User: The target is a bacterial pyrophosphatase: MNIKDLSDEVEKISLIYSKKFVIDRDGNWFVLKLQEEMGELIQSYLMMIKQGRHKGKTEEEIKDNFRKEVADVFSHVLLLAKFYKIDLEKEVEEKWLKWKK
The starting design is a 93-residue minibinder: MSIYERAMRIAEELEKSDGLAPQFVASMARDHAYAVRNGMDLKSLAMMARNIVKFLRNFRDDFADTDDGKLLAEVLEEAISIRREVREALRRQ

The two are predicted to dock like this:
């Protein structure tokens, strides 16, 4: 599944969610939701590096949760980019991949 | 005190710690203060206030027996008060 396919599928799920909870997905919402997901990533990261309470979770459960929070952050970047019609592959190519070779 | 000043004060208290959790919430509080000053819409300001309270609670619980947990707990009631005021203003709009 490529980036475009992932973006389309994540958008379908986000639309279902927004209808269920009556959310107006505007630019501010996407940015603030991404900030919220970053906070959850930080929380799971701190748990994985053994800072803060583990609340009875196994080491594998903690690592699994961290991986899922990374995916959540990525998905919300895809949603934000789709909302503003950003071609992520093009932007990454121009900014990051120009240093390849 | 204005919501701007109160949010900045929350950020300043949290910045007394070098910990990642207080520092992250401090940055959220500073963003909220500037958003208030810059006239961001009440719906967005309410979402910002909600997120601040969410992570103050989460990190307070995760760090309950530490200085960071104590610090996070110290600013929580003020953050809840700000959230309530923003929600009330939104309801009247």
């Amino acid at each position: 599944m490529n980036i475009k396919d992932l973006s389309d599928e994540v958008e379908k799920i986000s639309l279902i969610y927004s209808k269920k909870f009556v959310i107006d997905r505007d630019g501010n919402w996407f940015v603030l939701k991404l900030q919220e997901e970053m906070g959850e990533l930080i929380q799971s990261y701190l748990m994985m590096i053994k800072q803060g309470r583990h609340k009875g979770k196994t080491e594998e459960e903690i690592k699994d949760n961290f991986r899922k929070e990374v995916a959540d952050v990525f998905s919300h970047v895809l949603l934000l980019a789709k909302f503003y019609k950003i071609d992520l592959e093009k932007e990454v190519e121009e900014k990051w991949l120009k240093w390849k070779k | 005190m204005s919501i701007y000043e109160r949010a900045m004060r929350i950020a300043e208290e949290l910045e007394k710690s070098d910990g990642l959790a207080p520092q992250f919430v401090a940055s959220m509080a500073r963003d909220h203060a500037y958003a208030v000053r810059n006239g961001m819409d009440l719906k967005s300001l309410a979402m910002m206030a909600r997120n601040i309270v969410k992570f103050l609670r989460n990190f307070r619980d995760d760090f309950a027996d530490t200085d960071d947990g104590k610090l996070l707990a110290e600013v929580l009631e003020e953050a809840i008060s700000i959230r309530r005021e923003v929600r009330e203003a939104l309801r009247r709009q």
How does it sit on the target?

Expert: All structures and outcomes here are computed predictions, with no experimental check. The binder lays its second and third helices along a target helix running from about N28 to L46. Binder L20, F24, M47, F55 and F59 supply much of the nonpolar contact, with F24 and F55 lying over target G39. Binder K54 pairs with target E36 and E40, while binder D62, F63 and D65 meet the target loop spanning Q51 to K55.

User: What happens with the binder swaps D31Y, M40G, M48F and F55M together?

Expert: Predicted binding is reduced, so the starting design remains the parent, the best design so far. Binder F55 spans target E36, G39 and E40, whereas methionine reaches only G39. Losing that broad ring may matter, though the swaps are not separated. Binder F48 keeps the contact with target L32, and Y31 and G40 make no lasting contact.

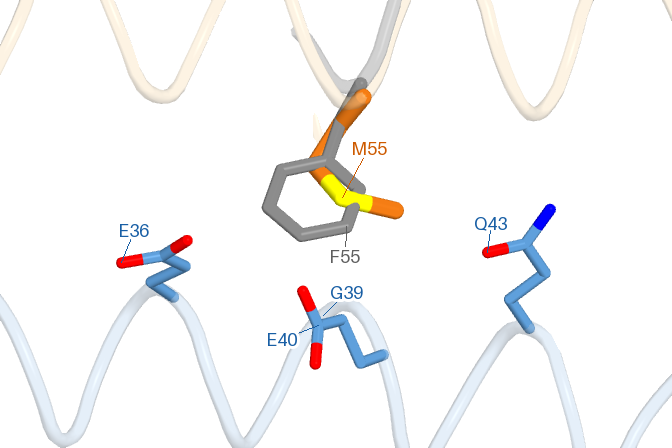
Binder swap F55M beside target E36, G39, E40 and Q43, with the old side chain gray, the new one orange and target residues blue. The close-ups each come from a single predicted structure, whose polar contacts are dashed; the discussion ignores those that don't recur across predictions.

User: What about S44D, M48Q, N51I and N58R?

Expert: This candidate ranks better and becomes the parent. Binder R58 keeps the hydrogen bond to target Q43 and adds a salt bridge to E40, while binder I51 extends its contact from target E36 to L32. Binder Q48 stays against target L32. Binder D44 still bonds to target N28, though near the like charge of D26, which now pairs with binder K43. No single swap can take the credit.

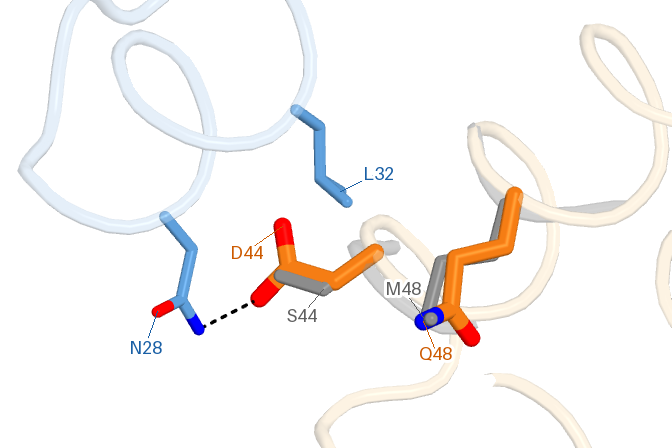
Binder swaps S44D and M48Q with target N28 and L32.

User: On that parent, how do F24Y and D41P fare?

Expert: The calculation favors them, and both carry forward. Binder Y24 retains the ring's contacts with target M38, G39 and I42, and its hydroxyl adds hydrogen bonds to the backbone of Q35 and G39. Binder P41, in a loop, only grazes target N28. The hydroxyl is a plausible source of the gain, but proline could also help by stiffening the loop.

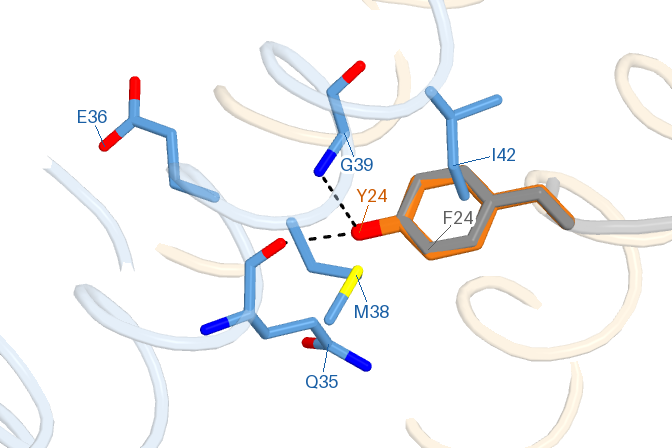
Binder swap F24Y with target Q35, M38, G39 and I42.

User: And K43F, R58Y, F59Y and D61S?

Expert: Predicted binding is greatly reduced, and the parent stays. Removing the charges at binder positions 43 and 58 costs the salt bridges to target D26 and E40. Binder Y59 bonds to the backbone of target G39, but binder Y24 loses its own bond there. Binder S61 gains a hydrogen bond to target K55, which apparently cannot compensate.

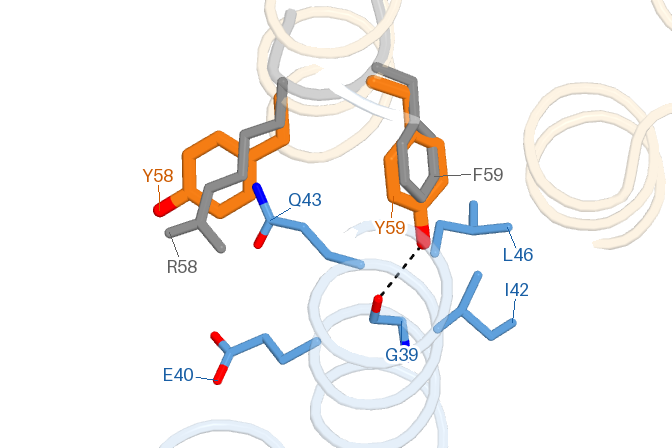
Binder swaps F59Y and R58Y with target G39, E40, I42 and Q43.

User: What do D31H and D62Y do?

Expert: The pair ranks worse and is dropped. Binder D31 hydrogen-bonds to target Q35, which histidine merely brushes. Binder Y62 spreads over target L46, M47 and Q51 to R53, making new backbone bonds but giving up the aspartate's bond to Q43. The lost polar pairings may outweigh the wider contact.

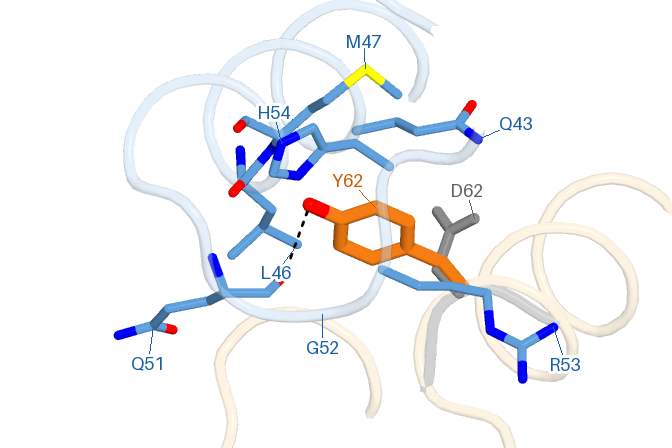
Binder swap D62Y with target Q43, L46, M47 and Q51 to H54.

User: How about F63L alone?

Expert: It is predicted to bind more tightly, making it the new parent. Binder F63 rests against target L46, Q51 and G52, whereas leucine only skims Q51 and G52. Elsewhere, binder F59 gains contact with target I42, binder L20 loses it, and binder Y24 loses its bond to target G39. The contacts do not clearly explain the gain; perhaps less bulk lets the helix settle.

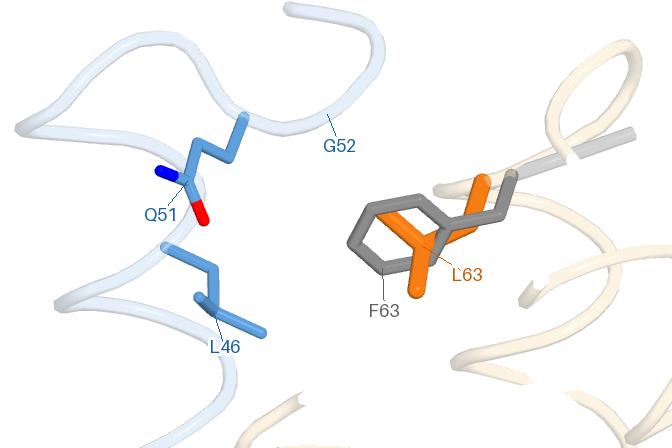
Binder swap F63L with target L46, Q51 and G52.

User: What if L20I is combined with L63V?

Expert: The calculation disfavors this, so both leucines stay. Binder I20 still meets target Y45 and L46, but V63 has no stable contact, and binder D62 loses its salt bridge to target K55. Both new residues branch close to the backbone, which suits helices less well than leucine does and may contribute.

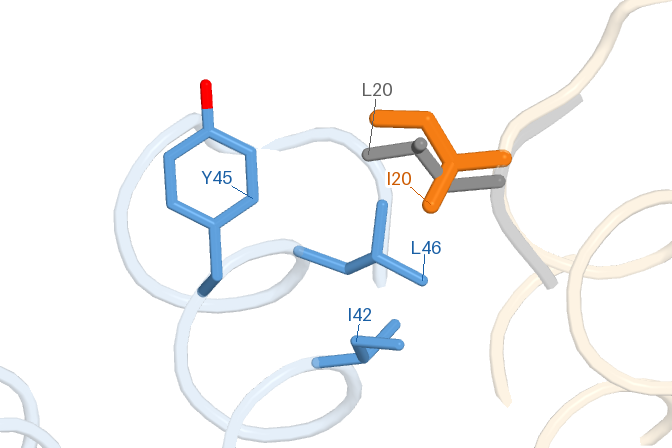
Binder swap L20I with target I42, Y45 and L46.

User: What comes of M47Y with D61E?

Expert: Predicted binding is essentially unchanged, and the parent is kept. Binder Y47 covers target W29, L32 and K33 as methionine does, and adds a hydrogen bond to E36. The longer binder E61 forms a salt bridge with target K55. These additions bring no evident benefit, possibly because exposed polar groups are already well satisfied by water.

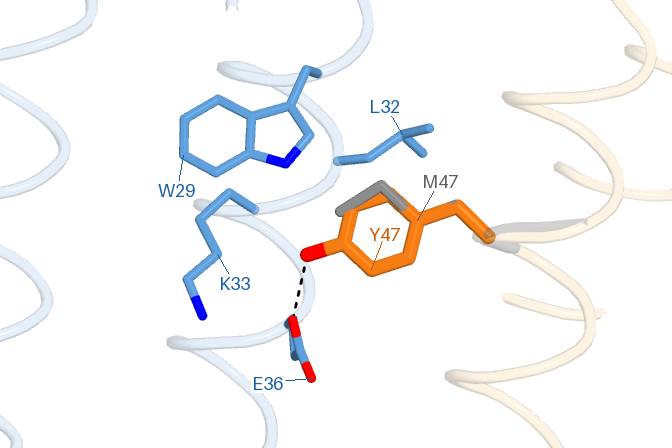
Binder swap M47Y with target W29, L32, K33 and E36.

User: And L63M by itself?

Expert: It ranks about level with the parent, which keeps leucine. Binder M63 lightly touches target Q51, where leucine skims Q51 and G52. Neither contributes much direct contact, so the position seems to accept either medium-sized nonpolar side chain.

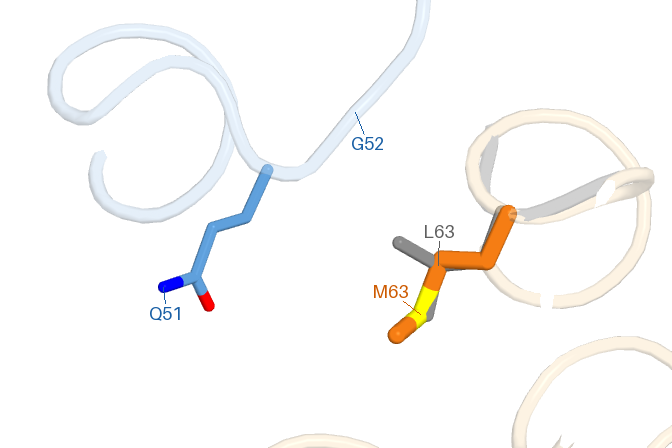
Binder swap L63M with target Q51 and G52.

User: How does the set L20V, A21M, D31Q and F55N do?

Expert: It is predicted to bind far more weakly and is discarded. The shorter binder V20 lets go of target Y45 and L46, although binder M21 now reaches L46. Binder Q31 loses the hydrogen bond to target Q35, and binder N55 hardly reaches target G39. Glycine leaves a flat patch that a ring can cover, so losing F55 is a likely contributor.

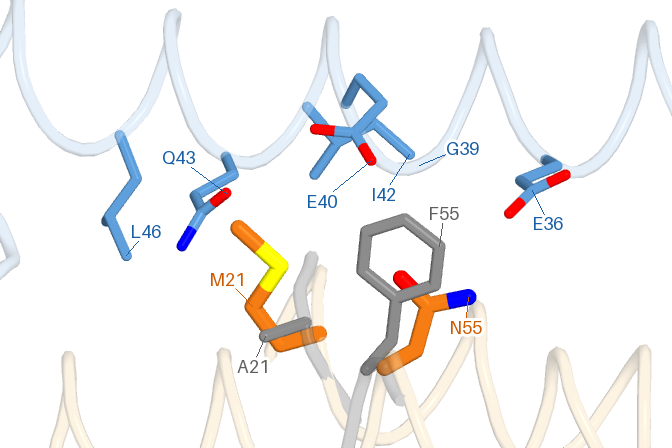
Binder swaps F55N and A21M with target E36, G39, E40 and L46.

User: What about M28Y and K43N?

Expert: That candidate ranks far worse, leaving the parent in place. Binder Y28 lies against target Q35 much as methionine does, while the short, neutral binder N43 loses the salt bridge to target D26. The missing charge is the more visible change, though tyrosine's bulk cannot be ruled out.

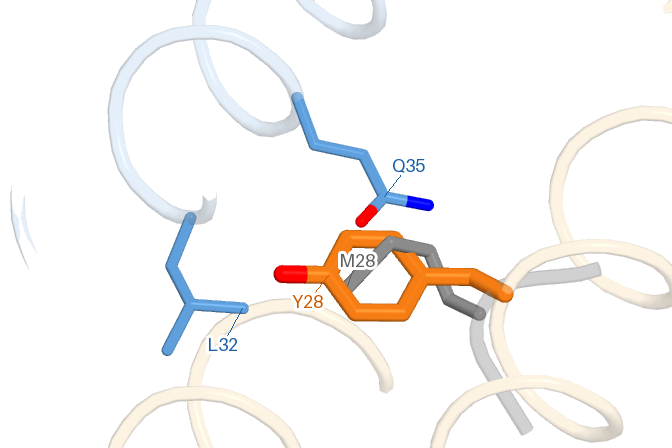
Binder swap M28Y with target L32 and Q35.

User: What is predicted for K54R with D62N?

Expert: Predicted binding is sharply reduced, and neither swap is kept. Binder R54 still pairs with target E36 and E40. Binder N62 hydrogen-bonds to target Q43 and R53 but, being neutral, loses the salt bridge to K55. Binder D31 and R58 also lose their bonds to target Q35 and Q43, respectively, so the cost may be spread along the interface.

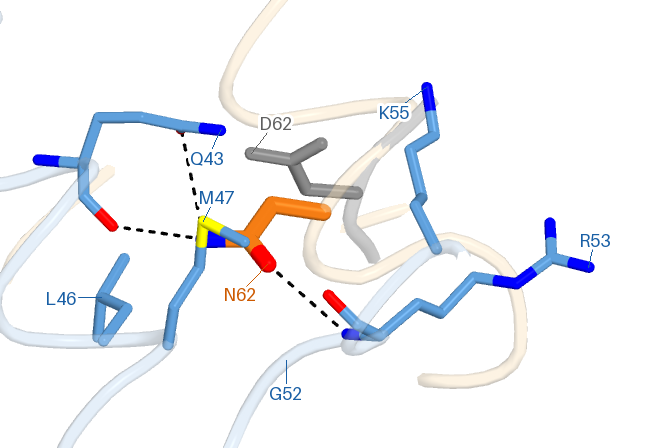
Binder swap D62N with target Q43, G52, R53 and K55.

User: And K54R with F59Q?

Expert: The calculation strongly disfavors this pair, so the parent holds. Binder R54 again pairs with target E36 and E40. Binder F59 contacts target I42 and Q43, but glutamine keeps only Q43, and binder R58 loses its hydrogen bond there. A polar amide is probably a poor substitute for a ring beside isoleucine.

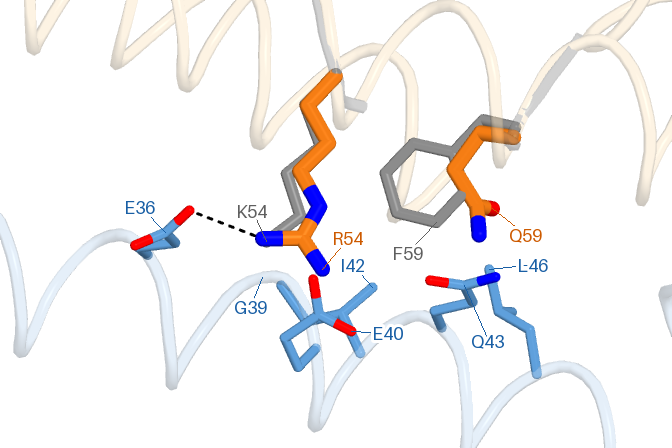
Binder swaps F59Q and K54R with target E36, E40, I42 and Q43.

User: What does K54R do on its own?

Expert: It ranks worse, so lysine stays. Binder K54 bridges target E36 and E40, while arginine here holds only E36. Yet arginine reaches E40 in the paired candidates, so that loss may not be the whole explanation. Those candidates fall further, suggesting that D62N and F59Q each add a cost.

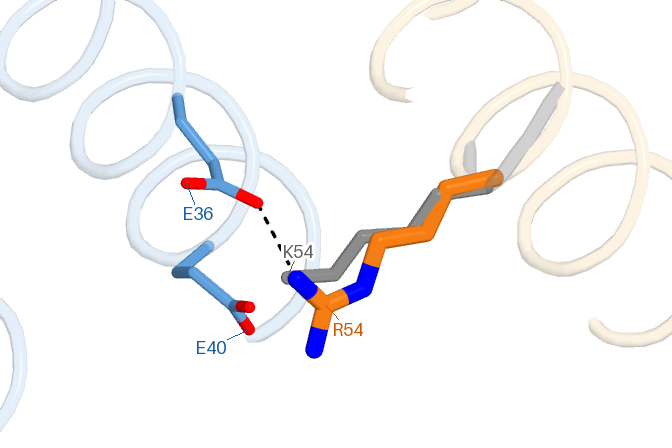
Binder swap K54R with target E36 and E40.

User: How do M47D, F55M, D62P and A64H fare?

Expert: Much weaker binding is predicted, and the set is not adopted. Binder D47 largely withdraws from target W29, L32 and K33, and binder M55 again reaches only target G39. Binder P62 sits against target Q43, L46 and M47, but loses the aspartate's hydrogen bonds and salt bridge and may distort the helix. Binder H64 just brushes target K50. Any of the losses could matter.

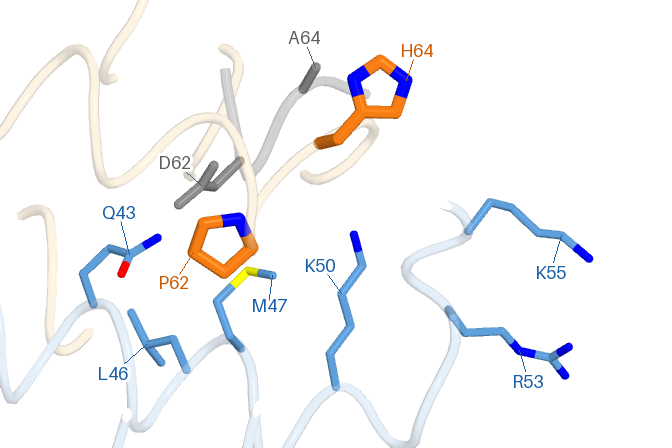
Binder swaps D62P and A64H with target Q43, L46, K50, R53 and K55.

User: What about Y24R, R50Y, I51V and D61E?

Expert: This candidate ranks well below the parent and is set aside. Binder R24 keeps the bond to the backbone of target Q35 but no longer covers M38 and G39, suggesting that the bond cannot replace the ring. Binder Y50 loses the arginine's salt bridge to target E36, which binder V51 still touches. Binder E61 pairs with target K55, but binder D62 stops doing so.

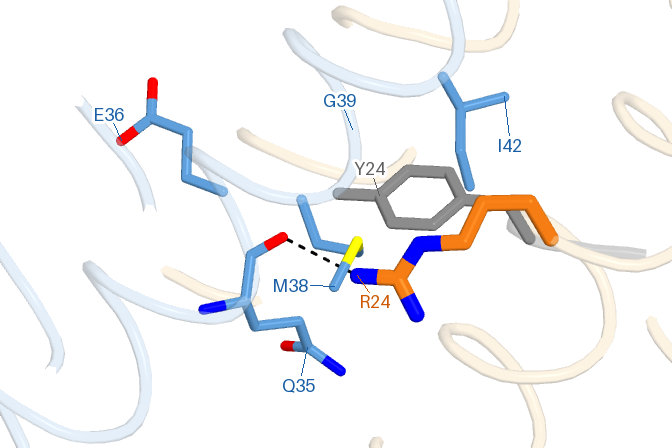
Binder swap Y24R with target Q35, M38, G39 and I42.

User: And K43Y alone?

Expert: Predicted binding is greatly reduced, so the parent keeps lysine. Binder Y43 hydrogen-bonds to target D26 in place of the salt bridge. This swap isolates the position, and together with the phenylalanine and asparagine candidates it suggests that positive charge matters here, perhaps partly by offsetting binder D44 near target D26.

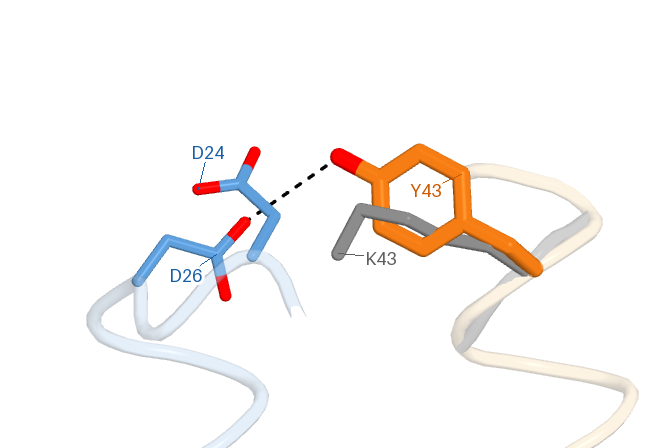
Binder swap K43Y with target D24 and D26.

User: Which design comes out best, and what does this target want?

Expert: The best carries F24Y, D41P, S44D, M48Q, N51I, N58R and F63L. It ranks far better than the start, with a confidently predicted interface: MSIYERAMRIAEELEKSDGLAPQYVASMARDHAYAVRNGMPLKDLAMQARIIVKFLRRFRDDLADTDDGKLLAEVLEEAISIRREVREALRRQ

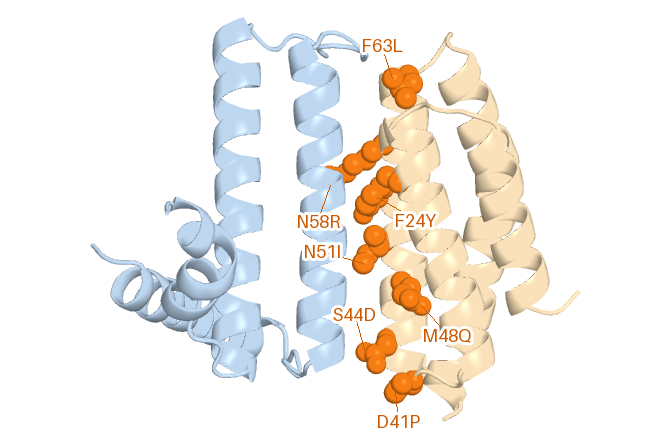
The final complex, with the target pale blue, the binder pale orange and side chains that differ from the start as orange spheres.

The predictions favor a nonpolar strip flanked by matched charges. The strip uses binder rings Y24 and F55 over target G39, binder F59 beside target I42, binder L20 against target Y45 and L46, and binder M47, or apparently tyrosine, over target W29 and L32.

Around it, they favor binder K43 facing target D26, binder R50, K54 and R58 along target E36 and E40, binder D31 bonding to target Q35, and binder D62 between target Q43 and K55. At binder position 63, leucine or methionine is preferred to phenylalanine.

Single swaps give the firmest evidence, at binder positions 43, 54 and 63; the rest is inferred from combinations. The calculation argues against removing the charge at 43, putting arginine at 54, replacing the strip's rings with smaller or polar side chains, and trading D62 for a neutral residue, even one that touches more of the target.